Engineer: The surface this nanobody covers on a rhodanese-like domain-containing protein from Marivivens combines the N-terminal stretch with several loops and a strand from later in the chain.

The target sequence is: MFQMLRSAMTPAAPANRVTVQDAIAKSKTDEVVVIDVRDISEIKASGMAEGAVHVPLATLQMKANPSSPECLDVFKSGKPVAVYCAAGGRAGMAVQALQGFGYDAHNIGGFGHWAQAGGPVRR

The starting nanobody is: QVQLQESGGGLVQPGGSLRLSCAASGSISKYSKMGWYRQAPGKQREPVAISLGVFTQMYAEPVKGRFTISRDNAQNKVYLQMNSLKPEDTAVYYCWLYDFRTKTESWGQGTQVTVSS

Structure prediction before any mutation:
């Protein structure tokens, strides 16, 4: 039943969106899960958002699926999910998959957008 | 165990409007998903509108642009504003809740919506 959301439903247009600024603020209060879907080499080159969880796009179906025994604990509360990649393309694909699992997921663009908006970064 | 109670159904002419309400009781995470399904005679129950959380609302294609889901987390209520109603919208409408933490669904008893001239 939960899985059927992926095929039958789409968001309203225009829909409310979490901006990168919203994600930065809500990350500080633990009200959003921030996900970096880049590969590890990109993270080694640039660092990543502080507090974010690294979930490469290829592993997302296993690690975010609520029915999977490998589902990460960070997803189990149902908190909103903010996703970034390098430029937004992979993040858009990840959001589609996450919404199919029923998460309140949002594309906040690229790592550069996070950093330029003043989001904290770690190496 | 969450209990869900719908209200606001009834008989309406084509082109009319109705607002469904659903009150939830019990302990509810603000991150629980809430929404509406419907079942027309002889058909399977299908999703209509789902609030995935604070920011994202999802709609089935036949109702998109006509129906609006909204949620009052302070009062644990979800609403379905149904505009431009058509005879094919005739169905029993069920409130639905899903809790990620417990992986459980809760269903209301249903409220009848009938759209006919």
């Amino acid at each position: 039943m939960f899985q059927m959301l992926r095929s039958a439903m789409t968001p309203a247009a225009p829909a409310n969106r979490v901006t990168v600024q919203d994600a930065i603020a809500k990350s500080k209060t633990d009200e959003v899960v921030v996900i970096d879907v880049r590969d590890i080499s990109e993270i080694k080159a640039s660092g990543m958002a502080e507090g974010a969880v690294h979930v490469p796009l290829a592993t997302l179906q296993m690690k975010a699926n609520p029915s999977s025994p490998e589902c990460l604990d960070v997803f189990k509360s149902g908190k909103p999910v903010a996703v970034y990649c390098a430029a937004g393309g992979r993040a858009g694909m990840a959001v589609q998959a996450l919404q199919g699992f029923g998460y309140d997921a949002h594309n906040i663009g690229g790592f550069g957008h996070w950093a330029q908006a003043g989001g904290p970064v770690r190496r | 165990q969450v209990q869900l109670q719908e209200s606001g159904g009834g008989l309406v002419q084509p082109g009319g409007s109705l607002r469904l309400s659903c009150a939830a009781s019990g302990s509810i995470s603000k991150y629980s998903k809430m929404g509406w399904y419907r079942q027309a005679p002889g058909k399977q129950r299908e999703p209509v509108a789902i609030s995935l959380g604070v920011f994202t609302q999802m709609y089935a294609e036949p109702v998109k642009g006509r129906f609006t889901i909204s949620r009052d987390n302070a009062q644990n209520k979800v609403y379905l504003q149904m505009n431009s109603l058509k005879p094919e919208d005739t169905a029993v409408y069920y409130c639905w809740l899903y809790d990620f933490r417990t992986k459980t669904e809760s269903w209301g008893q249903g409220t009848q919506v009938t759209v006919s001239s």

How do they fit together?

Analyst: Structures and outcomes here all come from a predictive model, and no binding has been measured. Numbering runs sequentially along each chain, without an antibody scheme. The binder's CDR2 lies against target D104 and the stretch from M9 to A12, making backbone hydrogen bonds to both. CDR1 covers target G78 to P80, while CDR3 reaches target F2 and nearby loops. This design is the first baseline, and every replacement is in the binder.

Engineer: What does Y31->K + F55->Y + F100->Y do?

Analyst: This candidate scores far below the baseline. Originally Y31 rests on target G78 to P80, F55 on a patch including target V18 and P80, and F100 on target F2 and Y103, among others. The model cannot place the candidate reliably, so the loss can't be assigned to any one ring.

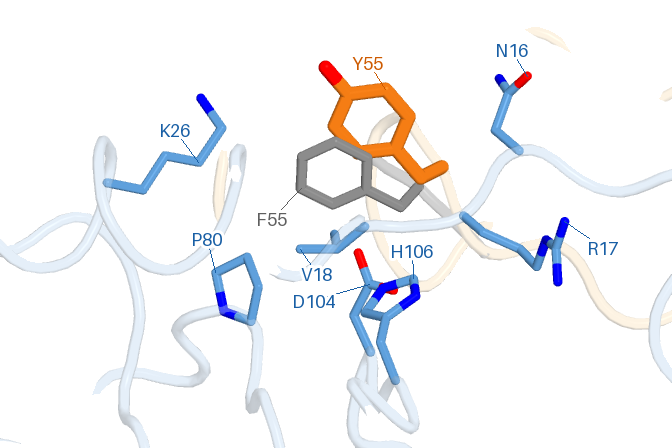
F55->Y is overlaid on the earlier pose near target V18, K26 and P80, with the old side chain gray, the new one orange and target residues blue. Here and below, any dashes link polar atoms that lie close in one sampled model; the text counts only contacts that most of the models share.

Engineer: And Y98->R + E105->D, in CDR3?

Analyst: Predicted binding is weaker. Y98 lies against target F2, whereas E105 only grazes target M1. The new arrangement is uncertain, but trading an aromatic partner for a charged one may suit that phenylalanine poorly.

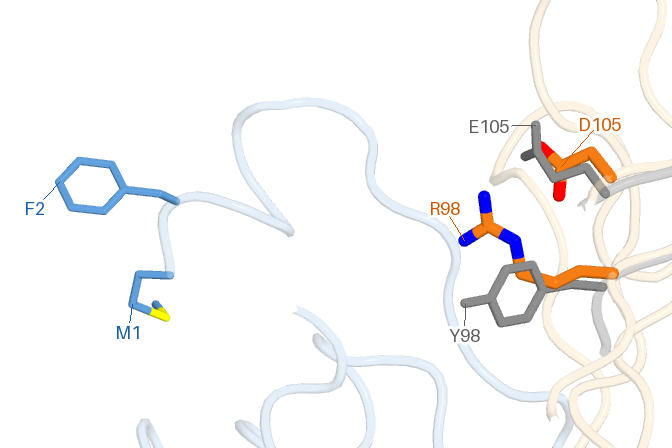
Y98->R + E105->D is shown with target M1 and F2.

Engineer: How about G53->L + F55->G, in CDR2?

Analyst: The pair is predicted to be severely damaging. It adds bulk where G53 skims target D104 and removes the ring covering target V18 and P80. Either could unsettle the loop, and no dependable pose emerges to distinguish them.

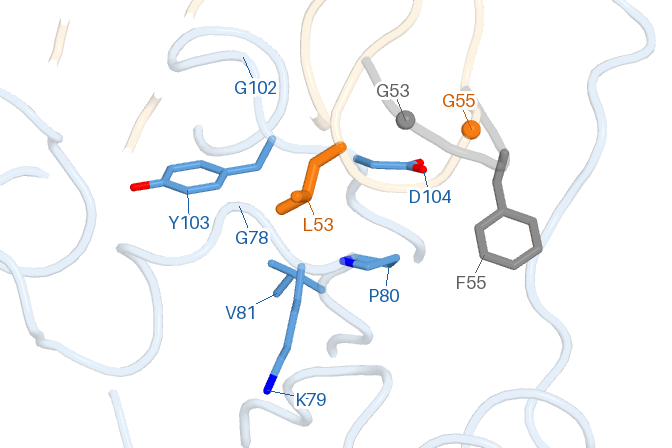
G53->L + F55->G is overlaid on the earlier pose near target P80, Y103 and D104.

Engineer: What happens with T56->D + Y98->R?

Analyst: It is a much poorer predicted binder, with no clear placement. T56 hydrogen-bonds to target D104, so aspartate there could bring like charges together. The ring of Y98 is also taken away from target F2.

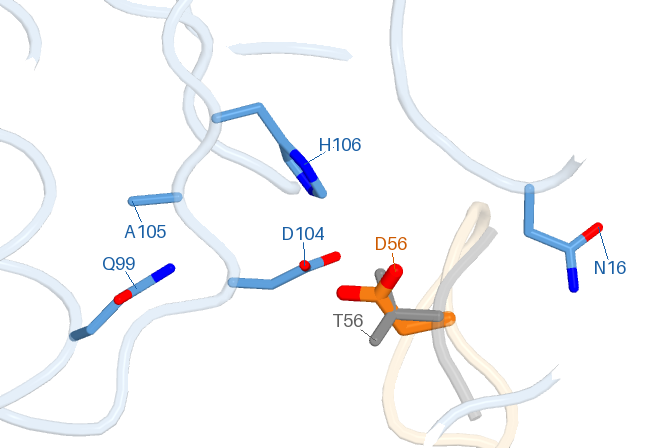
T56->D is shown near target D104, A105 and H106.

Engineer: Where does M58->S + Y59->H land?

Analyst: Far below the baseline. M58 covers target M9 to P11, while Y59 pairs its backbone with target T10 and leans on target A12. The candidate's geometry is unresolved, but smaller, more polar side chains plausibly give this strand less support.

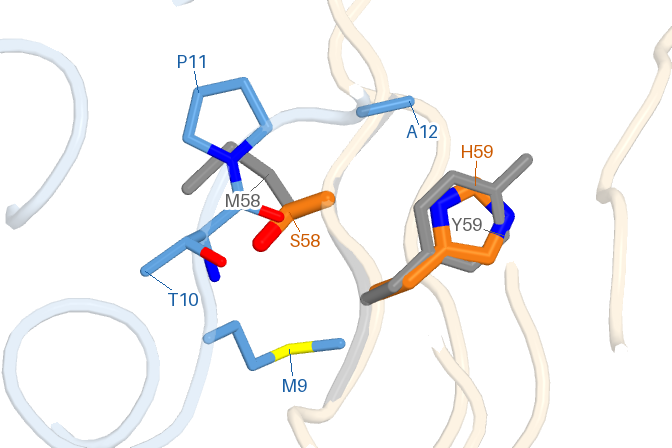
M58->S + Y59->H is overlaid on the earlier pose beside target M9 to A12.

Engineer: What of L52->Y + G53->R?

Analyst: That is greatly inferior by the score. L52 fits against target G102 to D104, with G53 beside it. Enlarging both may crowd the loop, although the prediction settles on no pose that would show this.

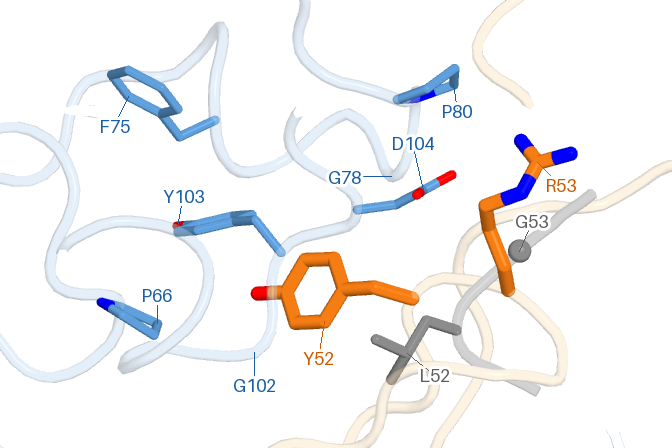
L52->Y + G53->R is shown near target G102, Y103 and D104.

Engineer: How does F55->Y + K103->R fare?

Analyst: It scores above the baseline and takes its place. Y55 keeps the ring against target V18, P80, D104 and H106, reaches target N16, and hydrogen-bonds to target K26. R103 loses the lysine's bond to the backbone of target P66. A hydroxyl at the patch's polar rim is a plausible benefit, though the replacements aren't separated.

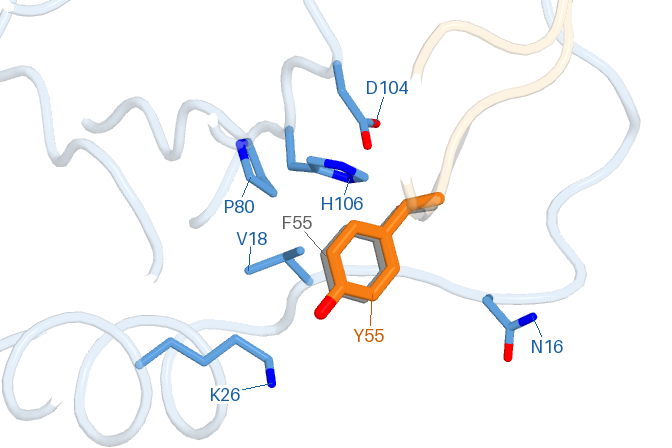
F55->Y is shown among target N16, V18, K26, P80, D104 and H106.

Engineer: From there, what about Y55->F + F100->P?

Analyst: This is a poorer predicted binder. F55 touches target N16 to V18 and H106, but loses target K26, P80 and D104. P100 meets target S77 and G78, giving up the phenylalanine's contact with target P66, G102 and Y103. Either loss could matter.

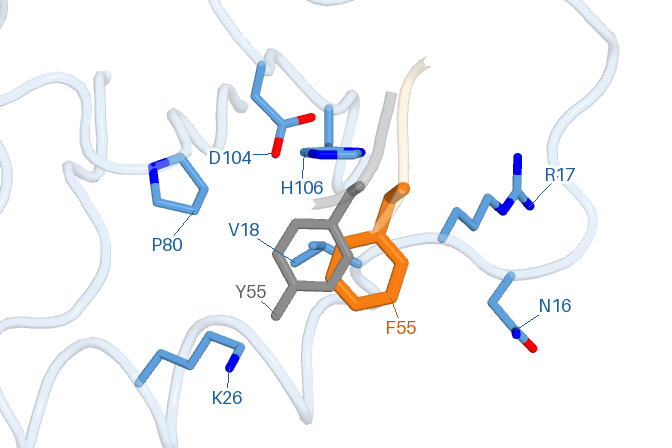
Y55->F is shown with target N16, R17, V18, K26 and H106.

Engineer: And Q57->T + F100->K?

Analyst: Predicted binding is much weaker, and the pose is uncertain. Q57 bonds to target A12 through its backbone, which threonine could in principle preserve. Lysine puts a charge where F100 meets target P66 and Y103, perhaps a poor match for those rings.

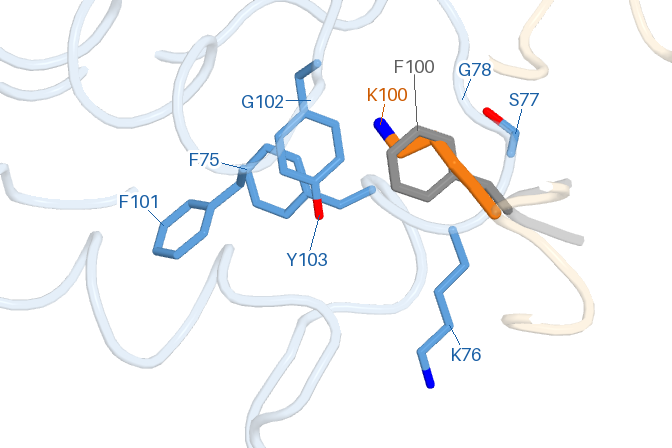
F100->K is overlaid on the earlier pose near target G78, G102 and Y103.

Engineer: What comes of T56->A + Y59->S + R103->D?

Analyst: The candidate scores far below the baseline. Alanine lacks the hydroxyl T56 offers target D104, and serine lacks the ring Y59 sets against target A12. R103 has no lasting contact to lose. Without a trustworthy pose, the CDR2 changes are only suspects.

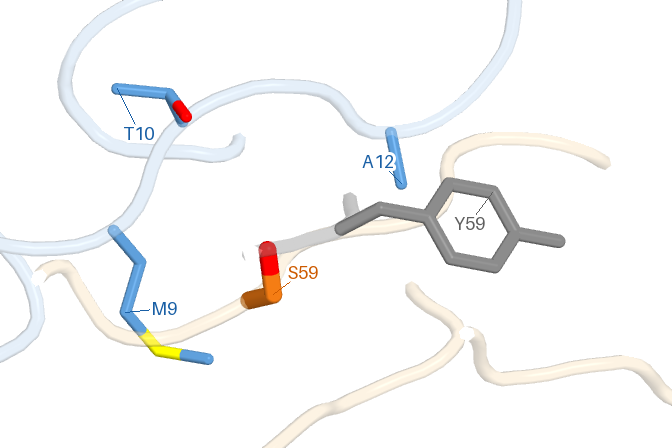
Y59->S is shown beside target M9, T10 and A12.

Engineer: How is K30->Y + T56->S judged?

Analyst: It is predicted to be strongly damaging. Yet S56 preserves the hydrogen bonds to target D104 and sits against it. In this baseline K30 only brushes target E31, and Y30 finds no consistent partner. The contacts don't explain so large a drop.

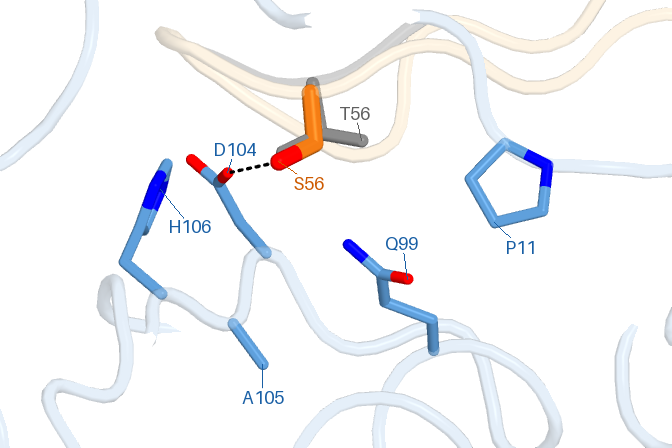
T56->S is shown near target D104, A105 and H106.

Engineer: What about Y55->V + R101->W?

Analyst: By the score, it is far inferior. Valine has neither the tyrosine's reach across target V18 and P80 nor its hydroxyl for target K26. Tryptophan adds bulk where R101 skims target K76 and S77. Both are possible costs, as the model finds no convincing placement.

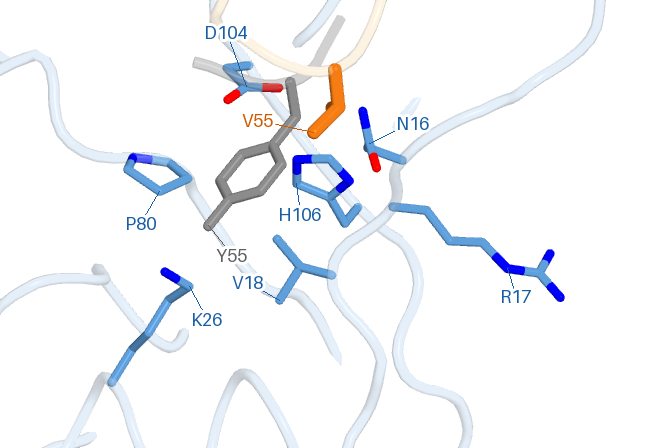
Y55->V is shown near target V18, K26, P80 and H106.

Engineer: And Q57->I + F100->M?

Analyst: Predicted binding is stronger, making this the baseline. I57 retains the backbone bond to target A12 and adds a nonpolar contact with it. M100 keeps just target Y103 from the phenylalanine's partners. Elsewhere, binder K33 bonds to the backbone of target G102, V54 meets target P80, and T56 settles against target D104. Together the replacements may allow a closer fit.

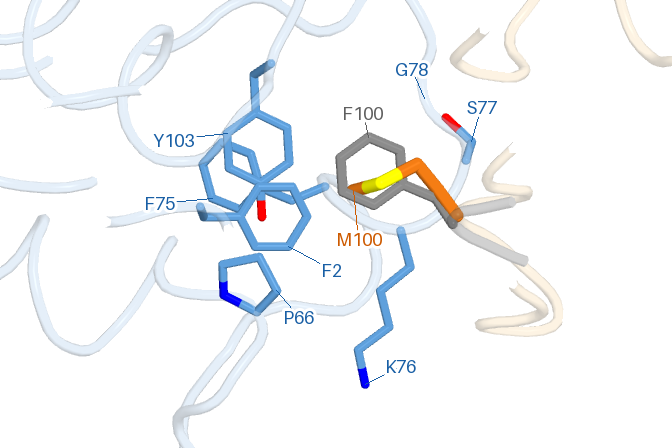
F100->M is shown near target P66, G78 and Y103.

Engineer: What does Y55->F + R101->K give?

Analyst: A much poorer predicted binder. F55 covers the same patch but cannot hydrogen-bond to target K26. K101 keeps the backbone bond to target K76 while losing the arginine's contact with target S77. These are modest changes for such a fall.

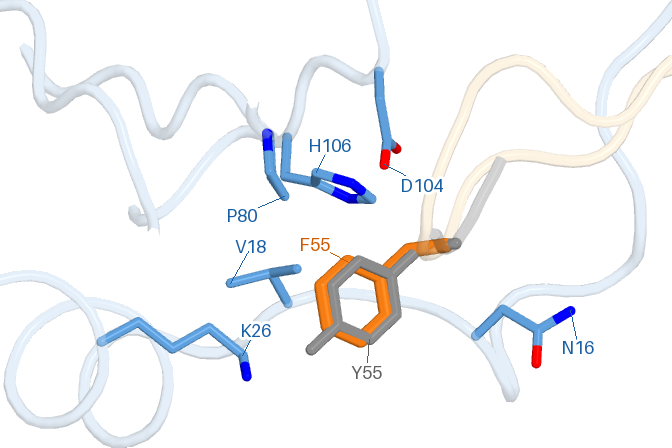
Y55->F is shown among target V18, K26, P80, D104 and H106.

Engineer: And D99->I + R101->K + R103->G?

Analyst: This set is predicted to be advantageous and becomes the baseline. Position 99 has no persistent target contact before or after, K101 again holds the backbone of target K76, and G103 drops a marginal contact with target P66. The contacts leave the gain unexplained. Since K101 is compatible with a gain here, the previous loss may owe more to Y55->F.

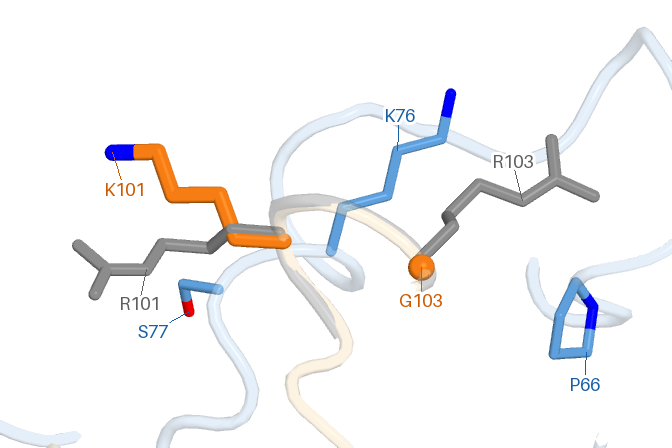
R101->K + R103->G is shown with target P66, K76 and S77.

Engineer: How does K33->Q + I50->M + M58->L compare?

Analyst: It scores far below the baseline. Q33 keeps the bond to the backbone of target G102 but no longer packs there. M50 and L58 retain their partners and add target R6. Binder P47 gains target L5, while binder L52 loses target Y103. The fit near target G102 may be looser, but that is a tentative explanation.

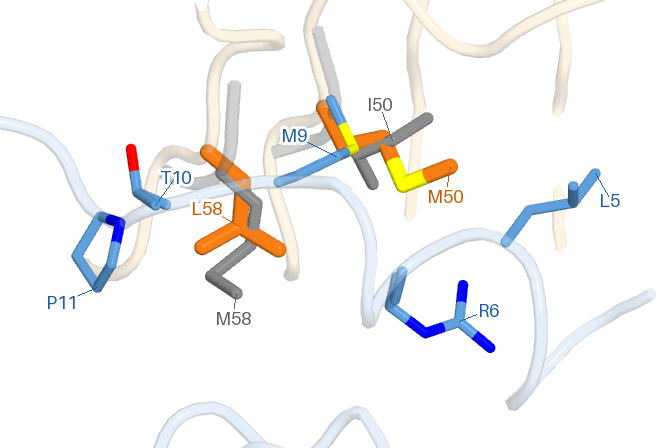
I50->M + M58->L is shown beside target L5, R6 and M9 to P11.

Engineer: What about M58->K + Y98->F?

Analyst: The candidate is inferior by the score. K58 still covers target M9 to P11 and adds a bond to the backbone of target Q99. F98 keeps target F2 and adds M1, and binder I50 gains target L5. The extra contacts don't account for a loss, though partly burying a lysine could be costly.

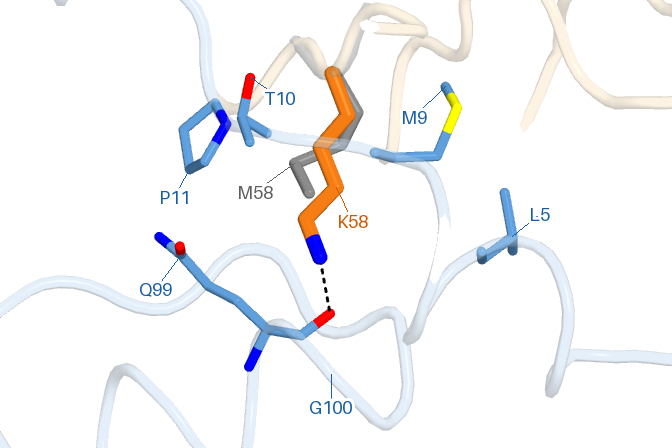
M58->K is shown with target M9, T10, P11 and Q99.

Engineer: And G53->R + Y55->F?

Analyst: Predicted binding is far weaker, with no reliable pose. Arginine could complement target D104 in charge, but as with the other enlargements of G53, room may be lacking. Position 55 also loses its hydroxyl, although the tyrosine's bond to target K26 is absent from this baseline.

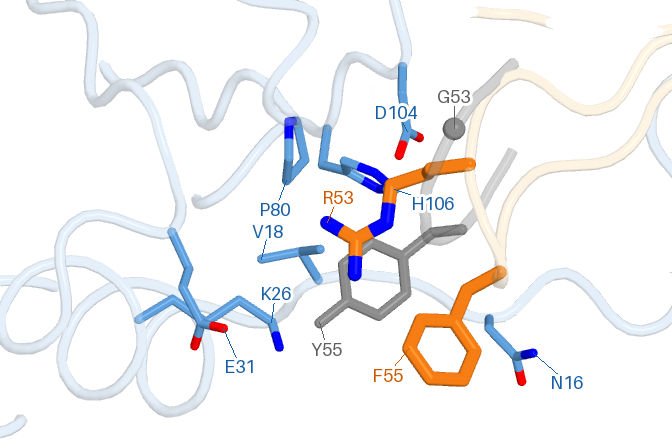
G53->R + Y55->F is shown near target V18, K26, P80 and D104.

Engineer: Which design is best overall?

Analyst: The one carrying F55->Y + Q57->I + D99->I + F100->M + R101->K + K103->G. It scores far above the start, and its predicted interface is moderately confident.

Its sequence is: QVQLQESGGGLVQPGGSLRLSCAASGSISKYSKMGWYRQAPGKQREPVAISLGVYTIMYAEPVKGRFTISRDNAQNKVYLQMNSLKPEDTAVYYCWLYIMKTGTESWGQGTQVTVSS

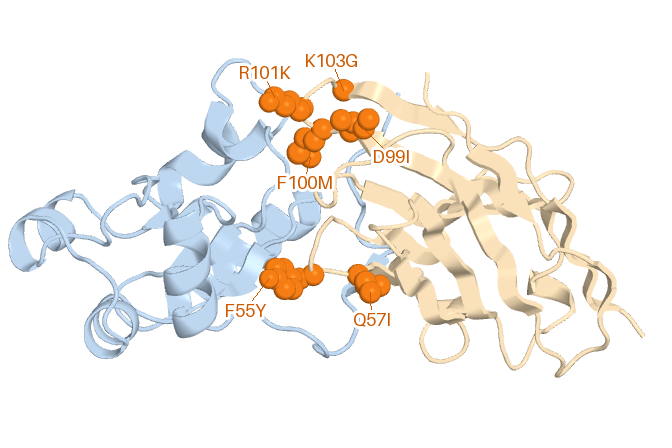
The whole final complex is shown with the target pale blue, the binder pale orange and side chains that differ from the start as orange spheres.

Engineer: So what does this target want from a binder?

Analyst: The predictions favor an interface built on CDR2. Binder V54 to T56 hydrogen-bond to target D104, while I57 and Y59 pair with the backbone of target A12 and T10. The preferred side chains are tyrosine at 55 over target V18 and P80, threonine at 56, glycine at 53, and nonpolar L52, I57 and M58 alongside the Y59 ring.

Around that core, binder Y31 covers target G78 to P80, K30 pairs with target E31, and K33 holds the backbone of target G102. Binder W96 and Y98 give target F2 aromatic partners, and M100 meets target Y103. CDR3 positions 99 to 103 accept several changes.

The predictions argue against bulk at 53, shrinking 55 or removing its hydroxyl, an acid facing target D104, and charges at 58, 98 or 100. Because replacements always come in groups, each preference is an inference, and added contacts alone don't guarantee a better predicted binder.